The target is a protein annotated as "Transcriptional" from an Erysipelotrichaceae bacterium, or possibly one domain of it.

Target sequence: MKELIDALQQFLYLNRPSRNTGDLSVGERMVMMALSRHLPIDKKSMLPSELGIHLGLSRSAVTPLLNSLEAKNYLKREVNPHDRRQILIIPFSDKMNFHEKRQHQIEKNLSVLSMEEQKQLLDLIDKLNSYTTETRESNP

Starting minibinder: QFFFFFYDLEEEIMFRYMQAVEEAKGMSPEEAEQAFNNFAAMVEDAIERVEDEEEKEDLREIRRTLRRMMRDMLRRAQQ

Predicted structure:
């Protein structure tokens, strides 16, 4: 039991997300996270006012972040064709994949297992998840 | 509670910050200040439980940025 718990903890630690976010400041990362969280699949743009509301930032604090992110090719800004007083923030889709790198790393690590071993692992994880779900519903 | 689900504590802190901002919209400035102080204490507790010093320092930078943003928000609300 202890050995298994230690192995699981080590696996999660070795596969944790990279803390190196490249060339973005904290504020810039907050903007991209807000865009990722608040743009559902069928909505592709956000107003600067909406972004400021999500982040608790004034217009004067948001604008330099948008200027920097646009210069770094994380997003573009376009005039709304249906209301030319509005500027739309449009993030580039390849910059919205915050979890894709983590998923690729996990996929690479799992590929050391045979297909049969991967199936067995999936079955075991499904069993554990089902038990946890049943326990939470019985003990709300 | 930050530590039980996954190791991306940076994203969790940033996500919780955005939730705290949303909840504060219906509060008086005094209530919002208390809520932000509670959030800051939770972040401080989470950072102290991290063992890796490089990870701690990255999270402290996030904490400093979020503290500044919350303080500016409270100042605007008092005008």
């Amino acid at each position: 039991m202890k050995e298994l718990i230690d192995a699981l903890q080590q696996f999660l630690y070795l596969n944790r997300p990279s803390r190196n976010t490249g060339d973005l400041s904290v504020g810039e990362r907050m903007v991209m996270m807000a865009l990722s969280r608040h743009l559902p699949i069928d909505k592709k743009s956000m107003l600067p006012s909406e972004l400021g509301i999500h982040l608790g930032l004034s217009r004067s604090a948001v604008t330099p972040l948008l200027n920097s992110l646009e210069a770094k090719n994380y997003l573009k800004r376009e005039v709304n064709p249906h209301d030319r007083r509005q500027i739309l923030i449009i993030p580039f889709s390849d910059k919205m994949n915050f979890h894709e790198k983590r998923q690729h790393q996990i996929e690479k690590n799992l590929s050391v297992l045979s297909m049969e071993e991967q199936k067995q692992l999936l079955d075991l994880i499904d069993k554990l998840n089902s038990y946890t779900t049943e326990t939470r519903e019985s003990n709300p | 509670q930050f530590f039980f689900f996954f190791y991306d504590l940076e994203e969790e802190i940033m996500f919780r910050y955005m939730q705290a901002v949303e909840e504060a919209k219906g509060m008086s400035p005094e209530e919002a200040e208390q809520a932000f102080n509670n959030f800051a204490a939770m972040v401080e507790d989470a950072i102290e439980r991290v063992e890796d010093e490089e990870e701690k320092e990255d999270l402290r930078e996030i904490r400093r940025t979020l503290r500044r943003m919350m303080r500016d928000m409270l100042r605007r609300a008092q005008q």

Every structure here, and every gain, loss or tie in binding, is a computational estimate rather than a measurement.

Problem 1. Is the F15W, E55A, E61R variant predicted to be a poorer binder than the incumbent, the best design so far?

Solution. Yes, far poorer, so the starting design stays. Its Phe15 (helix 1) rests against the target's Arg37, while its Glu55 and Glu61 (helix 3) meet the target's Arg19 and Val26. The variant cannot be placed reliably, and no single mutation can be blamed.

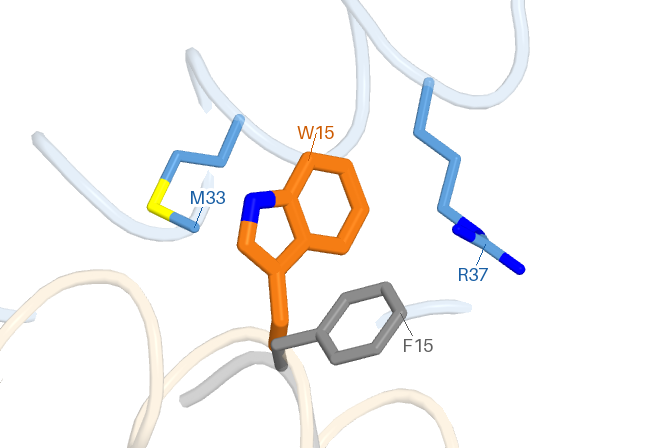
F15W by the target's Met33 and Arg37, with old side chains gray, new ones orange and target residues blue. These views use one predicted model apiece and draw its polar contacts as dashes; only those that persist from model to model count as bonds in the text.

Problem 2. Suppose F15S, V21A and L66K were present. Would predicted binding be poorer?

Solution. Yes, much poorer. The binder's Phe15, Val21 (helix 1) and Leu66 (helix 3) originally touch the target's Arg37, Leu55 and Met30, respectively. No dependable complex emerges, plausibly because so much hydrophobic surface disappears at once.

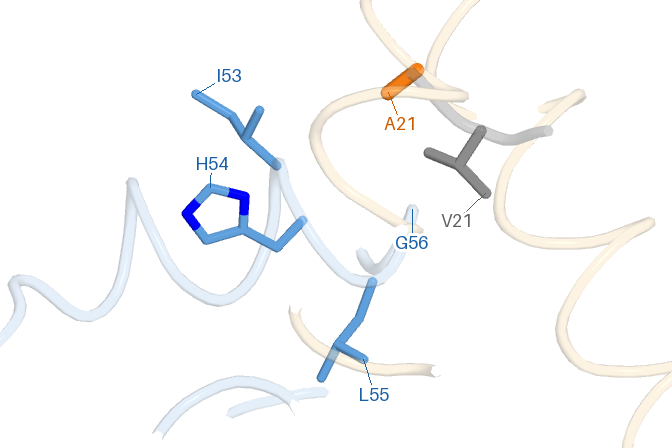
V21A overlaid on the earlier pose, near target residues Ile53 to Gly56.

Problem 3. How would you characterise the impact of E61D on the modelled bound state?

Solution. It is essentially unaltered. The shorter aspartate on helix 3 only grazes the target's Val26, suggesting that the glutamate's contact there matters little. Glu61 stays.

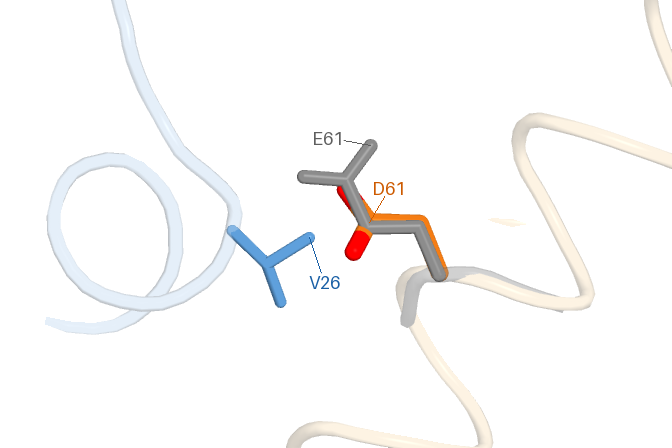
E61D by the target's Val26, with the old binder overlaid on the new pose.

Problem 4. Indicate whether F5L raises, lowers or preserves predicted binding.

Solution. It preserves it. In the binder's N-terminal loop, Phe5 has no consistent partner, whereas leucine reaches the target's Leu12 and Asn15. These contacts bring no clear benefit, and Phe5 stays.

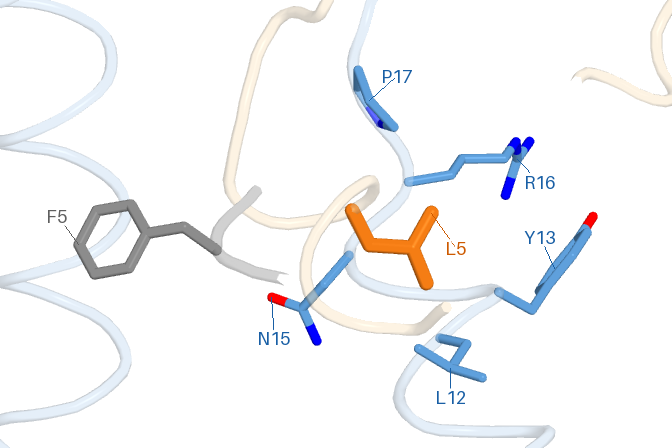
F5L near the target's Leu12 and Asn15, with the old binder overlaid on the new pose.

Problem 5. Is the M14F variant predicted to be a poorer binder than the incumbent?

Solution. No, it is a better one and becomes the incumbent. On helix 1, Met14 touches the target's Met30 and Met33; phenylalanine keeps both and adds Val26 and Arg29. The broad, rigid ring probably covers this largely hydrophobic helix face more fully, although the binder's Val21 loses its hold on the target's Leu55.

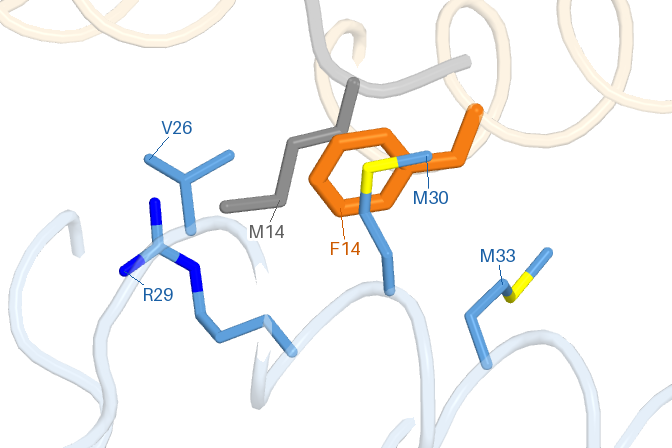
M14F with the target's Val26, Arg29, Met30 and Met33.

Problem 6. Suppose D8T and K25R were present. Would predicted binding be poorer?

Solution. No, better, and both are carried forward. Loop position 8 trades a salt bridge with the target's Arg102 for contact with its Pro17. On helix 1, Lys25 merely brushes the target's Ile53, while the longer arginine settles against it. Either mutation could account for the gain.

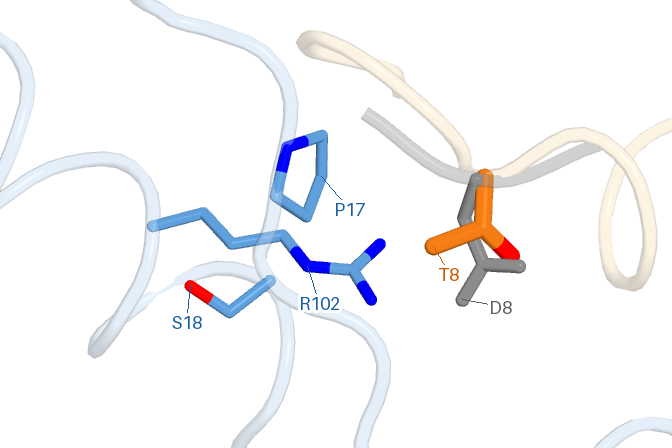
D8T near the target's Pro17 and Arg102, with the old binder overlaid on the new pose.

Problem 7. How would you characterise the impact of F15L, M18L and M69W on the modelled bound state?

Solution. It is stabilised, and this variant takes over. On helix 1, Leu15 keeps the target's Met33 but releases Arg37. Position 18 retains the target's Ala34, exchanging Leu55 for Met30, Met33 and Arg37. On helix 3, Trp69 adds the target's Gly27 and Leu55 to the methionine's partners, Met30 and Leu57. Glycine's lack of a side chain may leave room for the large ring, but the credit belongs to the mutations jointly.

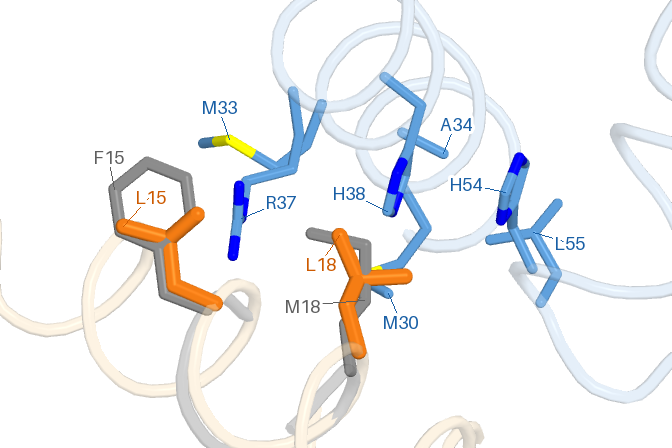
M18L and F15L near the target's Met30, Met33, Ala34 and Arg37.

Problem 8. Indicate whether M73L raises, lowers or preserves predicted binding.

Solution. It preserves it. Both hydrophobic side chains lie against the target's Gly56 from helix 3, so either seems adequate. Met73 stays.

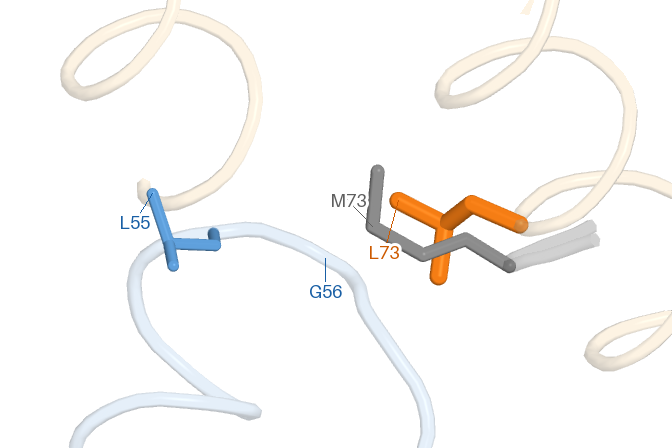
M73L beside the target's Leu55 and Gly56.

Problem 9. Is the E11Q, L18M, L66D variant predicted to be a poorer binder than the incumbent?

Solution. Yes, far poorer, with no trustworthy bound arrangement. In the incumbent, Glu11 (helix 1) touches the target's Met33 and Phe98 and pairs with its Arg102; Leu18 and Leu66 both contact its Met30. As in step 2, position 66 becomes charged beside a hydrophobic partner. That is a plausible cost, though neither step isolates it.

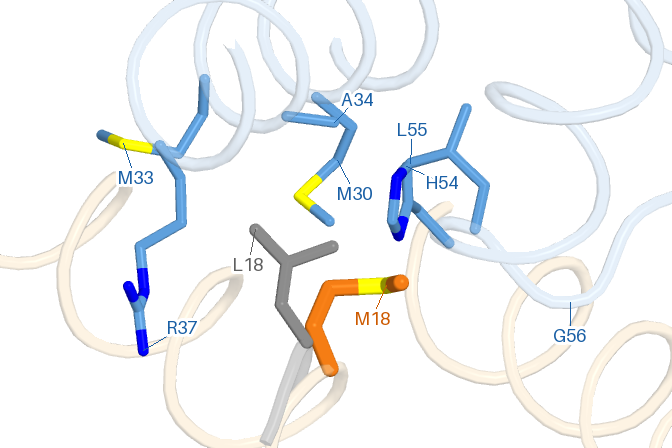
L18M overlaid on the earlier pose, near the target's Met30, Met33, Ala34 and Arg37.

Problem 10. Suppose F5L and I62A were present. Would predicted binding be poorer?

Solution. Yes, much poorer. Loop position 5 loses the target's Leu12, and position 62 on helix 3 loses its Val26. The binder's Thr8, Glu10 and Phe14 also shed contacts. F5L alone was neutral in an earlier design, so the combination or its new background may be responsible.

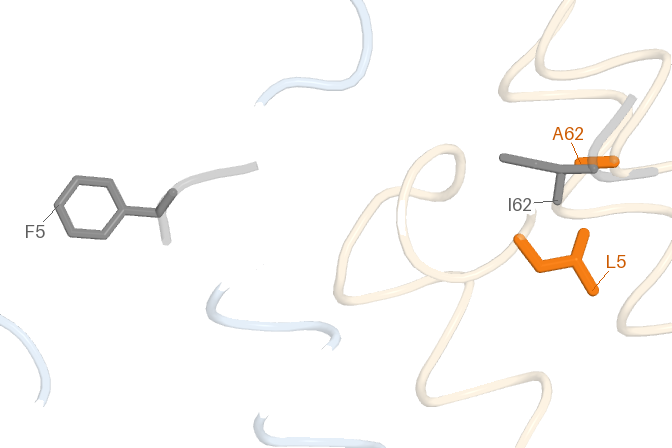
F5L and I62A, with the old binder overlaid on the new pose and no target residue close enough to draw.

Problem 11. How would you characterise the impact of E55R on the modelled bound state?

Solution. It is strongly destabilised. Glu55 on helix 3 lies against the target's Arg19; arginine abandons that partner and only skims the target's Tyr13. The binder's N-terminal loop contacts also rearrange. Repulsion between the arginines is a likely cause, and the loss of this acid may have contributed in step 1 too.

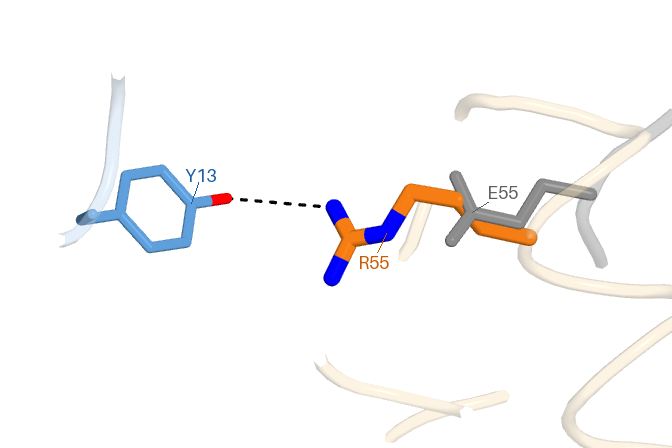
E55R near the target's Tyr13, with the old binder overlaid on the new pose.

Problem 12. Indicate whether F6L with T65V raises, lowers or preserves predicted binding.

Solution. The pair preserves it and is not adopted. Loop position 6 still touches the target's Ile106 and keeps its hydrogen bond to Arg102, which uses the binder's backbone and so needs no particular side chain. On helix 3, valine meets the target's Val26 just as the similarly shaped threonine does.

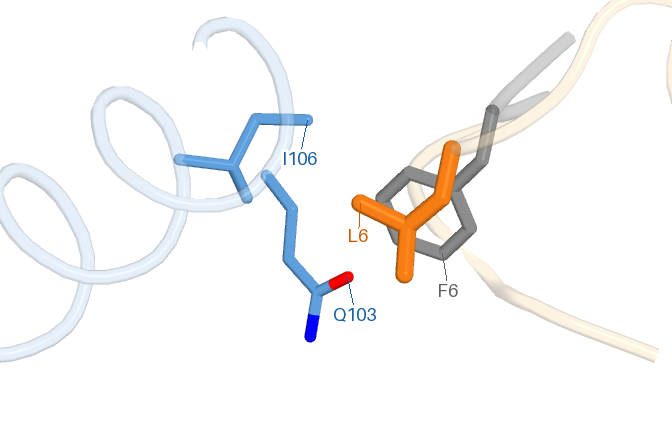
F6L near the target's Gln103 and Ile106.

Problem 13. Is the L15F, W69H variant predicted to be a poorer binder than the incumbent?

Solution. Yes, poorer. Phe15 regains the target's Arg37, but the binder's neighbouring Leu18 loses the target's Met30 and Met33. His69 keeps the target's Met30 and Leu57 while losing Gly27 and Leu55. The smaller, more polar ring may cover this patch less well, though crowding by Phe15 could also matter.

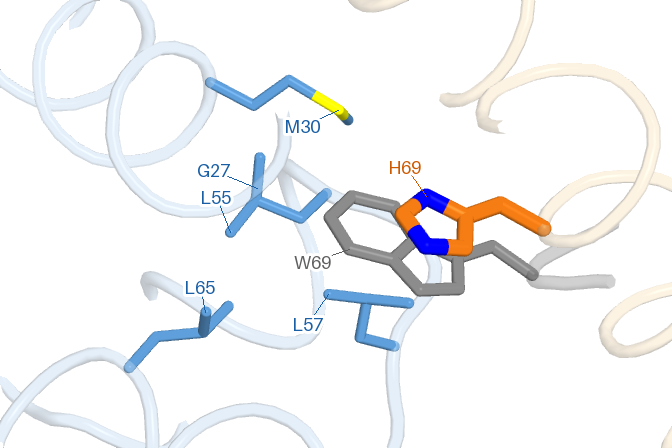
W69H with the target's Gly27, Met30, Leu55 and Leu57.

Problem 14. Suppose I62A and T65V were present. Would predicted binding be poorer?

Solution. No, about as good, and the incumbent stays. Both helix 3 positions remain against the target's Val26. Alanine at 62 is therefore tolerable in this pairing and cannot by itself explain step 10 in any simple way; the more hydrophobic Val65 might compensate here.

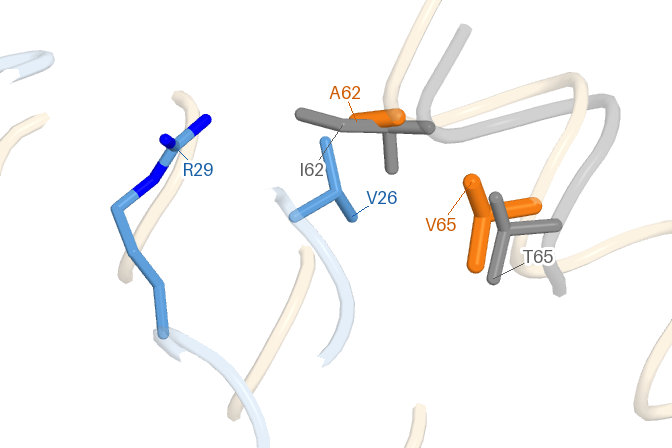
I62A and T65V near the target's Val26 and Arg29.

Problem 15. How would you characterise the impact of F6L alone on the modelled bound state?

Solution. Its stability is essentially unaltered. This time Leu6 loses the hydrogen bond to the target's Arg102 and the contact with Ile106, only brushing Pro17, His99 and Arg102. Those loop interactions appear dispensable, but Phe6 stays.

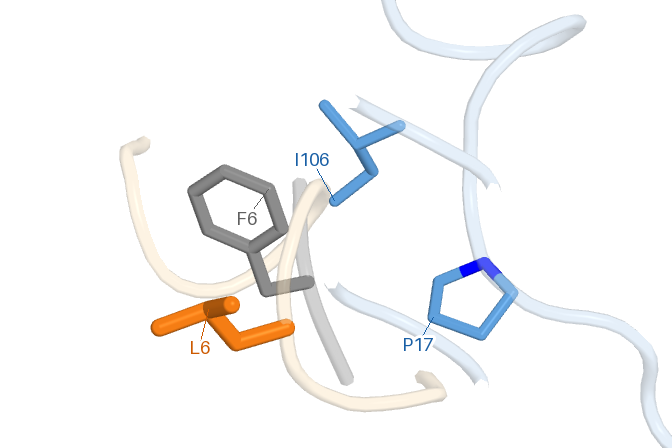
F6L near the target's Pro17 and Ile106.

Problem 16. Indicate whether V21F, T65M and W69M together raise, lower or preserve predicted binding.

Solution. They lower it sharply. Position 21 remains marginal, grazing the target's His54. Met65 shifts from the target's Val26 to Gly27 and Met30, which position 69 vacates, keeping only Leu55 and Leu57. The binder's Phe14 also leaves the target's Val26 and Arg29. Despite a new salt bridge from binder Glu22 to target Arg37, this reshuffled centre apparently fits less well.

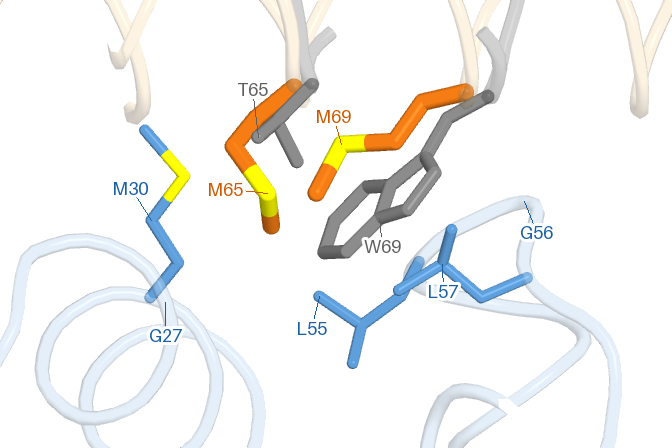
W69M and T65M near the target's Gly27, Met30, Leu55 and Leu57, with the old binder overlaid on the new pose.

Problem 17. Is the E10D, T65L variant predicted to be a poorer binder than the incumbent?

Solution. No, an equivalent one, and it is not adopted. On helix 1, Asp10 keeps the salt bridge to the target's Arg29 while leaning toward its Arg19. Leu65 stays on the target's Val26. Retaining both the charge pair and the hydrophobic contact probably explains the tie.

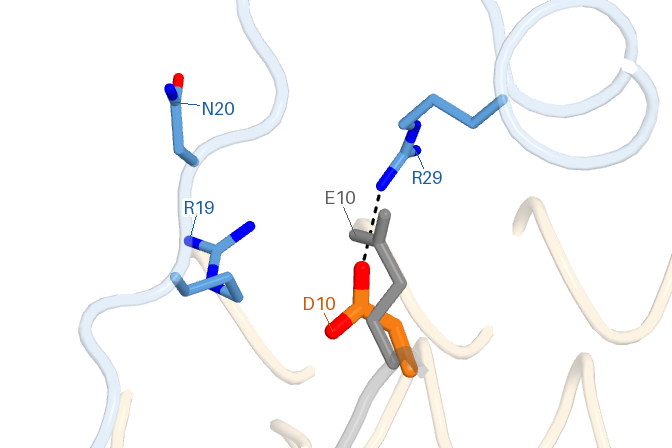
E10D near the target's Arg19, Asn20 and Arg29.

Problem 18. Suppose E11D were present. Would predicted binding be poorer?

Solution. No, about the same, and Glu11 stays. The shorter acid keeps the target's Met33 but loses Phe98 and the salt bridge to Arg102. That bridge seems optional, so its loss alone is unlikely to explain step 9.

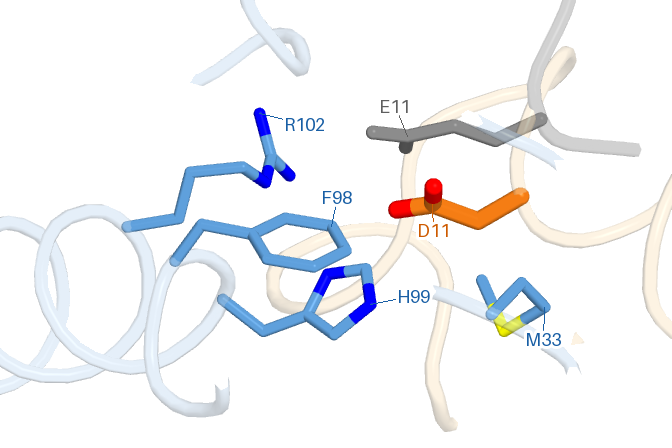
E11D near the target's Met33, Phe98 and Arg102.

Problem 19. How would you characterise the impact of L15V on the modelled bound state?

Solution. It is essentially unaltered. Leu15 rests on the target's Met33, whereas valine scarcely reaches Met33 or Arg37. Close packing here seems unnecessary, and the incumbent stays.

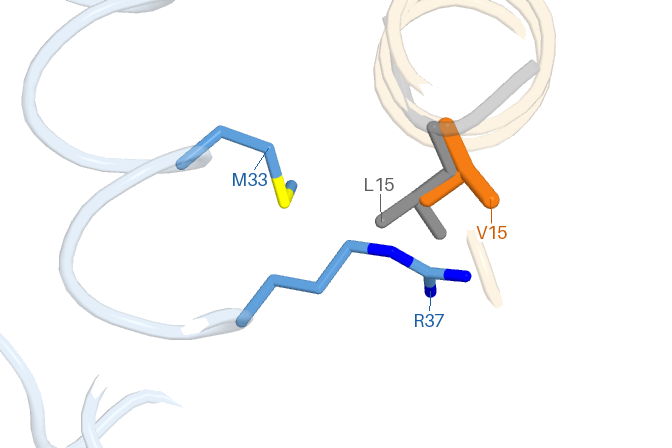
L15V near the target's Met33 and Arg37.

The best design is the one from step 7. It carries D8T, M14F, F15L, M18L, K25R and M69W, has a confidently modelled interface, and is predicted to bind far better than the start.

Final sequence: QFFFFFYTLEEEIFLRYLQAVEEARGMSPEEAEQAFNNFAAMVEDAIERVEDEEEKEDLREIRRTLRRWMRDMLRRAQQ

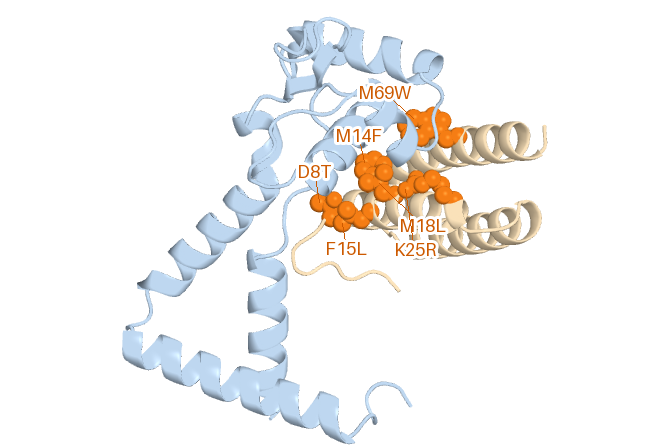
The whole final complex, with the target pale blue, the binder pale orange and side chains that differ from the start as orange spheres.

The predictions favor broad hydrophobic coverage of the target's Val26, Met30, Met33, Leu55 and Leu57. In the binder, that means phenylalanine at 14, the only gain traced to a single mutation, along with leucines at 18 and 66 and tryptophan at 69, whose support comes from combined mutations. Around this centre, they favor an acid at binder position 55 facing the target's Arg19, and the best design has another at 10 facing Arg29. Its Tyr17, Arg25 and Arg76 hydrogen-bond to the target's backbone at Leu55, Ile53 and Gly56, though none is tested alone.

Conservative swaps appear tolerated at binder positions 6, 10, 11, 15, 61, 65 and 73. The predictions argue against arginine at 55 and, less directly, against charge at 66, shrinking Trp69, or combining F5L with I62A.